Student: How does the starting design sit on its target, a bacterial EVE domain-containing protein?

Target: MPKRAVKLWLMKSEPDVYSIDDLKRDGSQSWDGVRNYQARNHMRDMAVGDLAIFYHSSAKPPGAAGVCRVCRKAYPDHTQFDGNSEYYDPKASKESPRWWMVDVEFVEKFPDLVSLQAMKDDPKLEGMRVTQKGSRLSIQPVEKPHFKRVLQLAKGKTKLP

Starting binder: GKNYRKLRIESTVNLEGVDEPIVFVFEFELDGDLPEEELYNEMFELMRKPYRAVKKFFEERGLPIKEQKNTYTLE

Co-folded model of the target and the binder:
């Protein structure tokens, strides 16, 4: 069987809800609350060892804050069954779950956040999905050259396989 | 004419110490020509705003929420 290459991602989190500092404190965390079909499908394609840019969305400024690593493959997101959750889905059932989550672990916090504007201004990041207009997709694949460039801008220390 | 789908969201709140639920109703029109997946993506995006707004309304006034549940109808 051919070995699956490590895939690279970008995962958006609101820092007022859960920041890179929170992940550093906790070591690892489940990534619940994804309710977009395309984002959910991306999470189901993740494998243990995949790397992700931890991206602060809805922030001042928004931007790449650090790196995390997938440490548990996709499993049903329990919040879909909890009537008191903002992520409740009354059409979901434990027999046929609609929503999935992964667990991620902390890898690094960048010395300085790489702002969305800095990413848009960088010609080596042309075509990177997070810099494109209108996209609100919270889980996105990232091409290796783009991930490397973000690490360079951030003075990040993570080694890509 | 245009083809619309009506989304009705009910956010039902039970406050601590109050037996009667309070129901907030929000209605939106969605593009009826959207594929089913895109329609649901838009719906879930919309559902969070009423939930968060209602929760914030009571929290800002110091009224503890016992339970809050959103349900929806899409016509």
């Amino acid at each position: 069987m051919p070995k699956r290459a490590v895939k690279l991602w970008l995962m958006k989190s609101e820092p007022d809800v859960y920041s890179i500092d929170d992940l550093k404190r906790d070591g690892s965390q489940s990534w619940d609350g994804v309710r977009n079909y395309q984002a959910r499908n991306h999470m189901r394609d993740m494998a243990v060892g995949d790397l992700a840019i931890f991206y602060h969305s809805s922030a001042k400024p928004p931007g790449a804050a650090g790196v995390c690593r997938v440490c548990r493959k996709a499993y049903p997101d329990h919040t879909q069954f909890d009537g008191n959750s903002e992520y409740y889905d009354p059409k979901a059932s434990k027999e046929s779950p609609r929503w999935w989550m992964v667990d991620v672990e902390f890898v690094e916090k960048f010395p300085d956040l790489v702002s969305l504007q800095a990413m848009k201004d960088d010609p080596k990041l042309e075509g990177m999905r997070v810099t494109q207009k209108g996209s609100r997709l919270s889980i996105q694949p990232v091409e290796k050259p783009h991930f490397k460039r973000v690490l360079q801008l951030a003075k990040g220390k993570t080694k890509l396989p | 004419g245009k083809n619309y789908r009506k989304l009705r969201i009910e956010s039902t709140v039970n406050l601590e110490g109050v037996d009667e639920p309070i129901v907030f109703v929000f209605e939106f029109e969605l593009d009826g020509d959207l594929p089913e997946e895109e329609l649901y993506n838009e719906m879930f995006e919309l559902m969070r705003k009423p939930y968060r707004a209602v929760k914030k309304f009571f929290e800002e006034r110091g009224l503890p929420i016992k339970e809050q549940k959103n349900t929806y109808t899409l016509e």

Tutor: This 75-residue minibinder lays its first helix and third strand against a surface made mostly of loops. On the helix, Asn41 hydrogen-bonds to the target's Tyr37 and Gln38, Phe44 nestles against Arg35, Asp89 and Trp99, and Arg52 pairs with Glu14 and Glu86. The strand follows the target from Gly83 to Lys91. All structures and binding outcomes here are computed predictions, not measurements.

Student: Taking this design as the reference, what if the binder's Glu37 goes to Asp and Arg52 to Ser?

Tutor: Predicted affinity falls. Asp37 still rests on the target's Tyr37, but Ser52 gives up the salt bridges to Glu14 and Glu86, only grazing the latter. That loss is the likelier cause, although the two mutations are not separated.

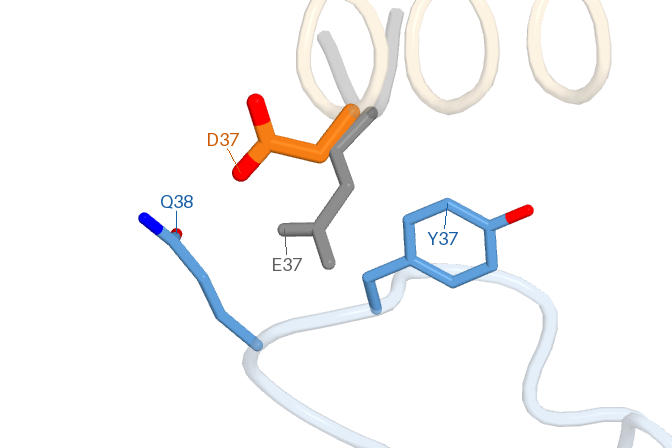
Glu37 to Asp near the target's Tyr37 and Gln38, with the old side chain gray, the new one orange and target residues blue. The close-ups each come from a single predicted structure, whose polar contacts are dashed; the text follows the consensus of the predictions, so the two can differ.

Student: What about Asn41 to Tyr?

Tutor: It is predicted to be very damaging. Asn41 fits against the target's Asn36 and hydrogen-bonds to Gln38 and the backbone of Tyr37. The variant cannot be placed reliably, perhaps because a large ring overfills that polar site.

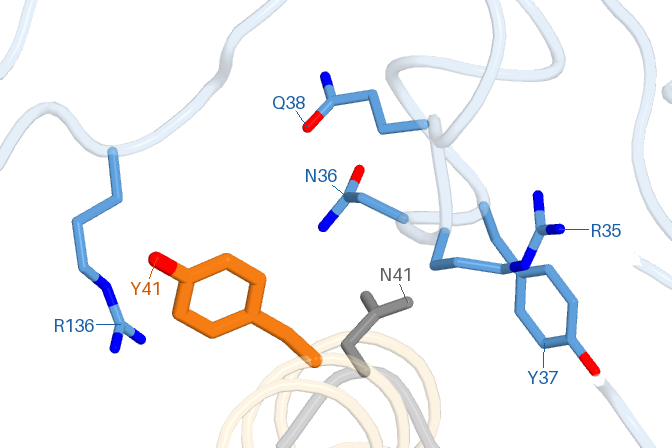
Asn41 to Tyr, among the target's Arg35, Asn36, Tyr37 and Gln38.

Student: And Tyr72 to Thr, on the strand?

Tutor: The variant is far less likely to bind, by the model. Tyr72 lies against the target's Pro90 and Lys91, which short Thr may not reach. With the resulting arrangement uncertain, that is only an inference.

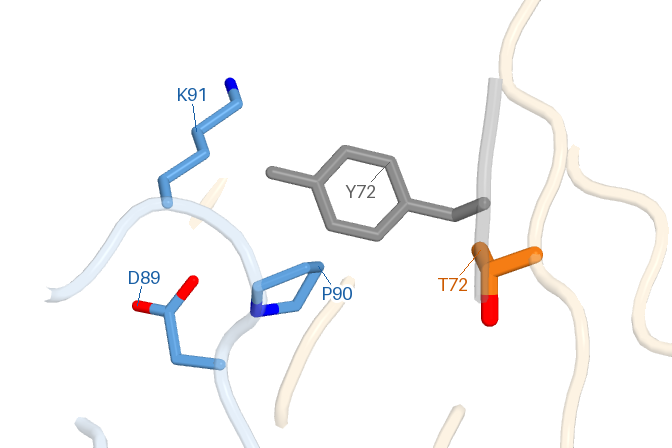
Tyr72 to Thr, beside the target's Asp89, Pro90 and Lys91.

Student: Suppose Phe44 goes to Asp and Glu67 to Asn.

Tutor: Predicted binding is greatly reduced, and no trustworthy complex emerges. Glu67 had leaned on the target's Asn84, and Phe44 on Arg35, Asp89 and Trp99. Replacing that ring with an acid near Asp89 looks costly, but either mutation could contribute.

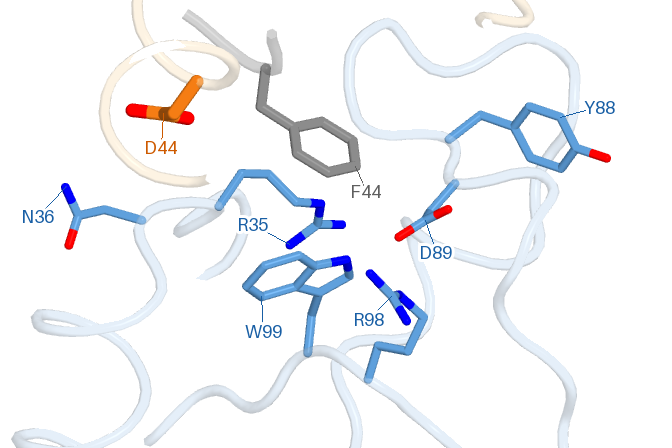
Phe44 to Asp, with the target's Arg35, Asp89 and Trp99 nearby.

Student: How does Asn41 to Asp fare?

Tutor: It is far inferior by the score. Asp41 hydrogen-bonds to the target's Asn36, but the bonds to Tyr37 and Gln38 disappear. Asp matches Asn in size while adding charge and lacking its hydrogen-bond donor, so size alone seems insufficient.

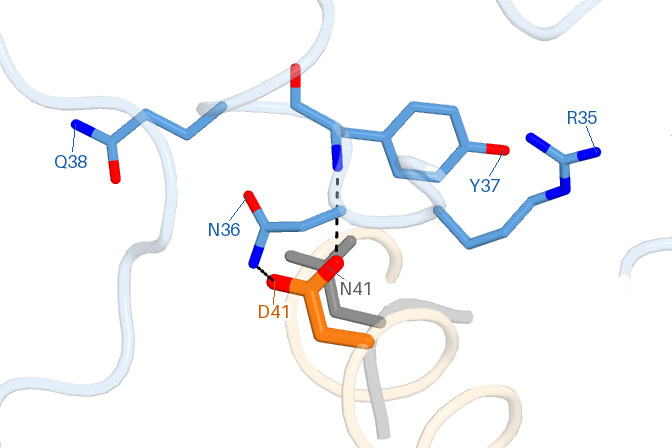
Asn41 to Asp, next to the target's Asn36, Tyr37 and Gln38.

Student: What happens with Arg52 to Glu and Glu67 to Leu?

Tutor: Predicted affinity falls steeply. Glu52 puts a negative charge beside the target's Glu14 and Glu86, plausibly turning attraction into repulsion. Leu67 also shifts from Asn84 to Ser85 and Glu86, and the binder's Tyr51 loses its hydrogen bond to Asn84, so the blame may be shared.

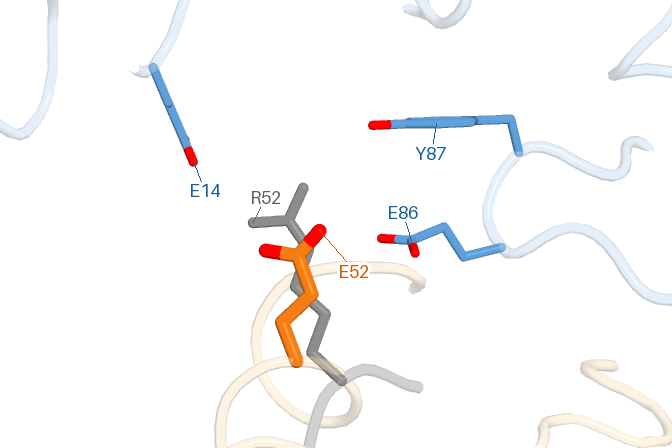
Arg52 to Glu, by the target's Glu14, Glu86 and Tyr87.

Student: What about Tyr40 to Glu?

Tutor: Predicted binding is improved, and this variant becomes the reference. Tyr40 touched the target's Tyr37 and hydrogen-bonded to Lys91. Glu40 hydrogen-bonds to Tyr37 and forms salt bridges with both Lys91 and Arg98. That charge match apparently outweighs the strand contacts lost with Tyr88 and Lys91.

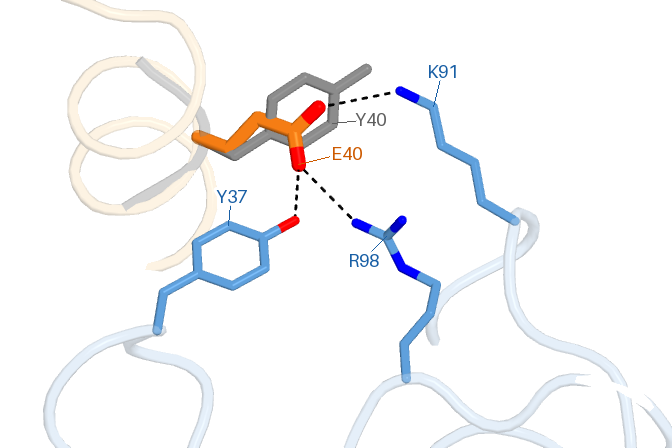
Tyr40 to Glu, amid the target's Tyr37, Lys91 and Arg98.

Student: From there, Glu40 to Leu with Arg48 to Val?

Tutor: The pair is predicted to be damaging. Val48 keeps Arg's contact with the target's Tyr87. Leu40 touches Tyr37 but forms neither the hydrogen bond nor the salt bridges, which probably matters more, even though those strand contacts return.

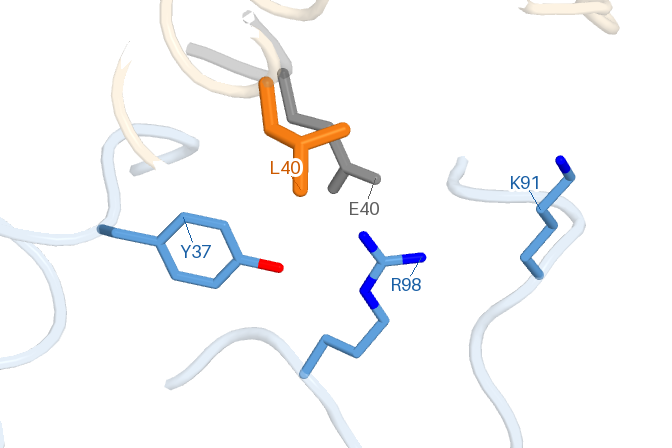
Glu40 to Leu, shown with the target's Tyr37, Lys91 and Arg98.

Student: And Gln68 to Glu?

Tutor: This one is inferior by the score. In this reference Gln68 only brushes the target's Gly83 and Asn84, as does Glu. A hydrogen bond from the binder's Arg52 to Tyr87 disappears, but the local contacts offer no clear explanation.

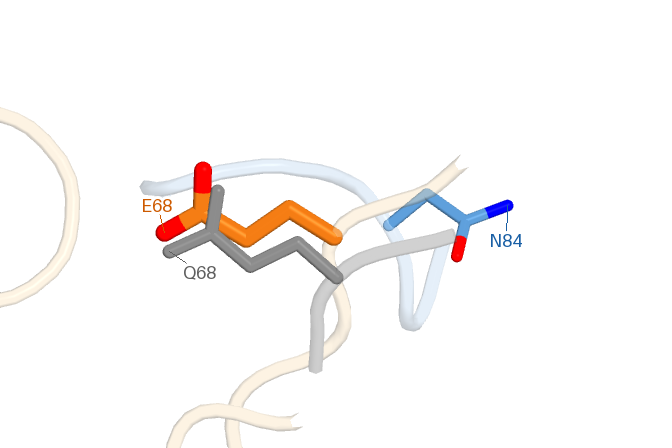
Gln68 to Glu, near the target's Asn84.

Student: What does Glu40 to His do?

Tutor: Predicted affinity falls. Like Leu, His rests on the target's Tyr37 and restores the strand contacts, but lacks the hydrogen bond and salt bridges. Tyr, Leu and His together suggest that negative charge is what suits Lys91 and Arg98.

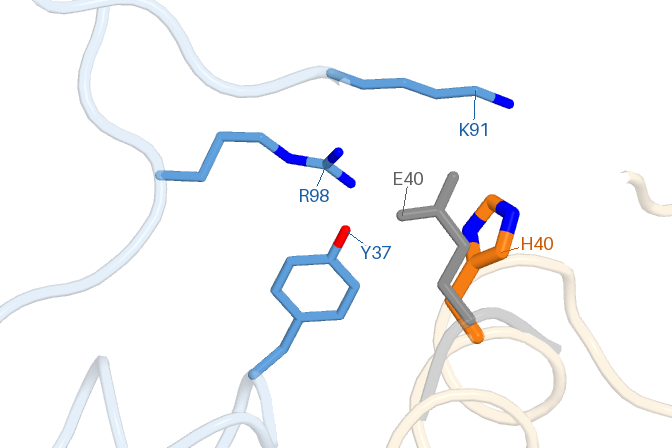
Glu40 to His, alongside the target's Tyr37, Lys91 and Arg98.

Student: How about Arg48 to Lys?

Tutor: It is predicted to be tolerated, with little change, so the reference stays. Lys48 leaves the target's Tyr87 and just skims Glu86, suggesting that Arg's contact contributes little.

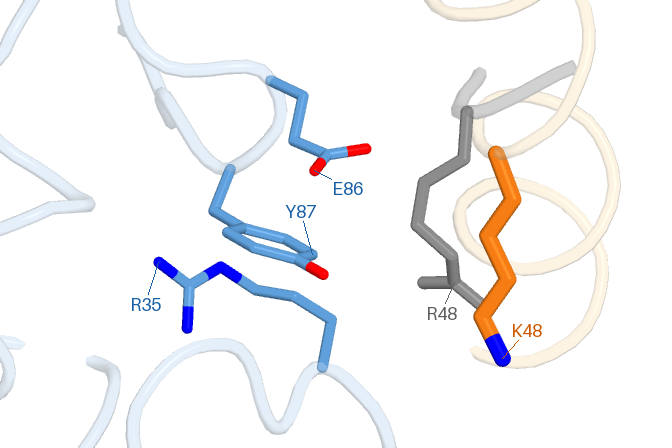
Arg48 to Lys, near the target's Arg35, Glu86 and Tyr87.

Student: And Asn41 to Gln with Lys69 to His?

Tutor: By the model, the variant is much less likely to bind. His69 still touches the target's Gly83. The longer Gln41 hydrogen-bonds to the backbone of Arg35 instead of to Tyr37 and Gln38. This fits the other replacements of Asn41, though His69 may share responsibility.

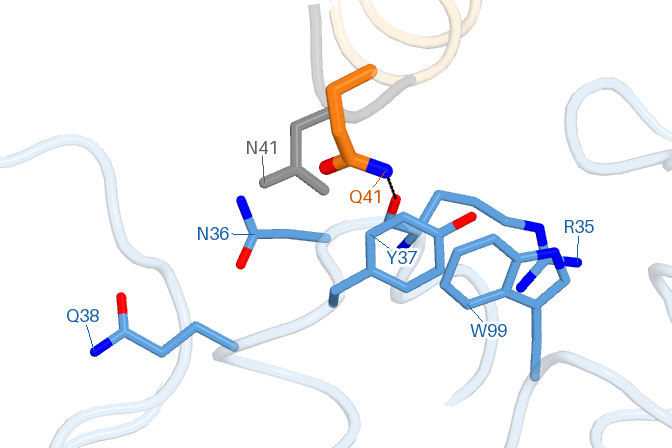
Asn41 to Gln, with the target's Arg35, Asn36, Tyr37 and Gln38.

Student: What about Met43 to Ala and Asn70 to Gln?

Tutor: The pair is predicted to be advantageous, and both join Glu40 in the new reference. Neither Met43 nor Ala43 makes lasting target contact, and Gln70 adds only a faint touch on Gly83 to one on Tyr88. The binder's Lys69 now meets Tyr88 and Thr71 replaces Tyr72 against Pro90, while Glu40 and Arg52 each lose a contact. The strand may settle differently, but the cause is unclear and neither mutation can take sole credit.

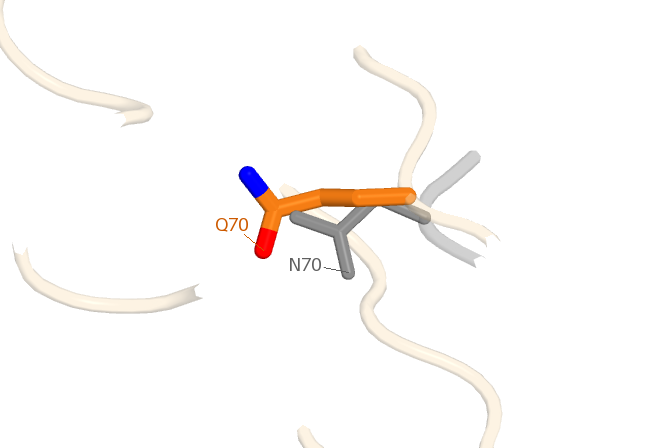
Asn70 to Gln, with no target residue close enough to be drawn.

Student: Then Glu37 to Gln with Glu45 to Asp?

Tutor: Predicted binding is essentially unchanged, and neither is kept. Gln37 stays on the target's Tyr37 but loses a hydrogen bond to Gln38, which the binder's Glu38 picks up. Asp45 forms a salt bridge with Arg136, which Glu45 scarcely reaches in this reference. Gains and losses may cancel.

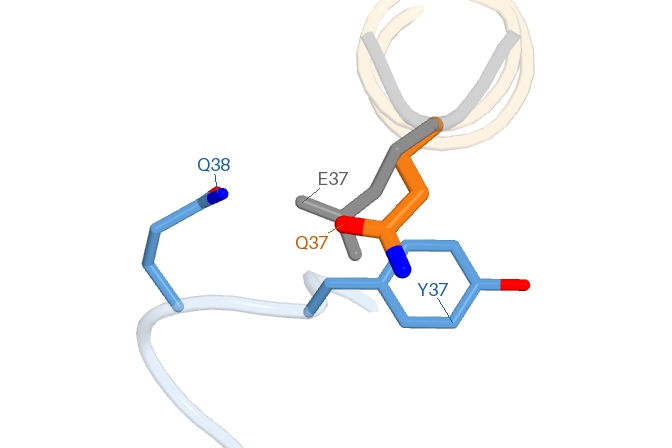
Glu37 to Gln, beside the target's Tyr37 and Gln38.

Student: What if Tyr51 goes to Trp and Gln70 to Met?

Tutor: Predicted binding is reduced. Trp51 covers the target's Asn84, Ser85 and Glu86 but lacks Tyr's hydrogen bond to the Asn84 backbone, while Met70 loses the faint Gly83 contact. The missing bond is a plausible cause, though not an isolated one.

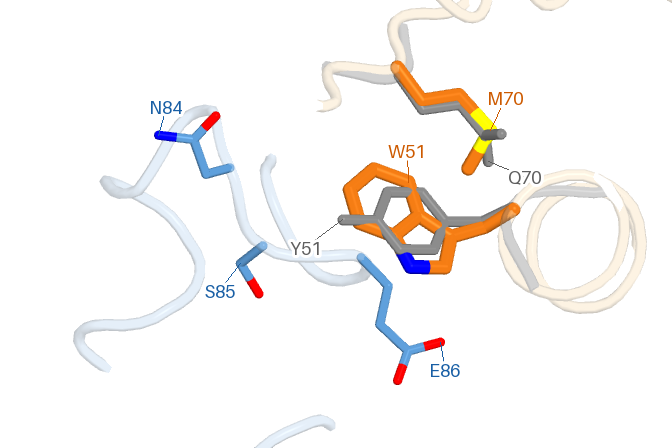
Tyr51 to Trp and Gln70 to Met, with the target's Asn84, Ser85 and Glu86.

Student: And Arg48 to Ile?

Tutor: Predicted affinity holds about level, leaving the reference in place. Ile48 lies against the target's Tyr87 as Arg does, so positive charge seems dispensable here.

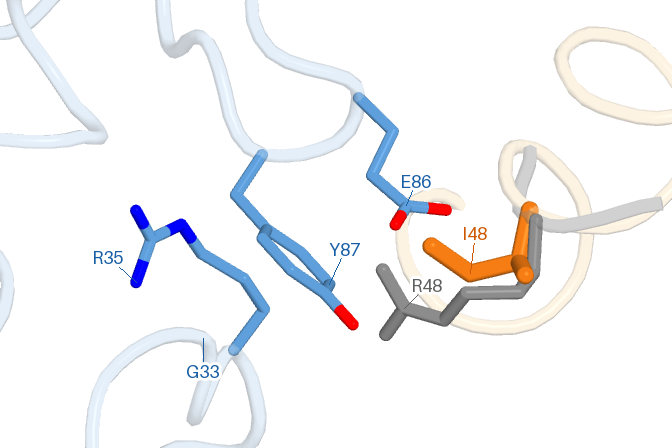
Arg48 to Ile, near the target's Arg35, Glu86 and Tyr87.

Student: Which design is best overall?

Tutor: The one carrying Tyr40 to Glu, Met43 to Ala and Asn70 to Gln. It is far superior to the start by the score, with a confidently modelled interface.

Final binder: GKNYRKLRIESTVNLEGVDEPIVFVFEFELDGDLPEEELENEAFELMRKPYRAVKKFFEERGLPIKEQKQTYTLE

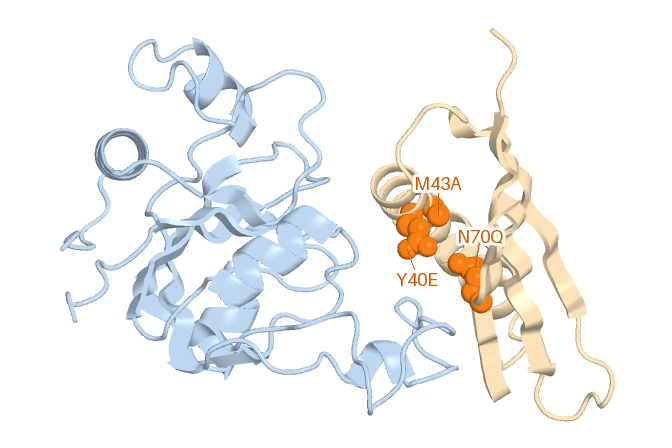
The whole final complex, with the target pale blue, the binder pale orange and side chains that differ from the start as orange spheres.

Student: So what does this target want from a binder?

Tutor: The predictions favor matched charges on the helix: Glu40 facing the target's Lys91 and Arg98, and Arg52 facing Glu14 and Glu86. Glu42 also pairs with Arg136, though its value is untested. They favor the small, neutral amide of Asn41 against Asn36, Tyr37 and Gln38. Paired mutations suggest keeping the Phe44 ring by Trp99 and the Tyr51 hydroxyl for the Asn84 backbone.

On the strand, binder residues 67 to 71 follow the target's loop, with Gln preferred to Glu at 68, and Gln70 favored in combination with Ala43. Position 48 is permissive, accepting Arg, Lys or Ile.

The predictions argue against bulk or negative charge at 41, removing the acid at 40, and acids at 44 or 52. They also caution against Thr at 72, although Tyr72 no longer holds its original contacts in the best design.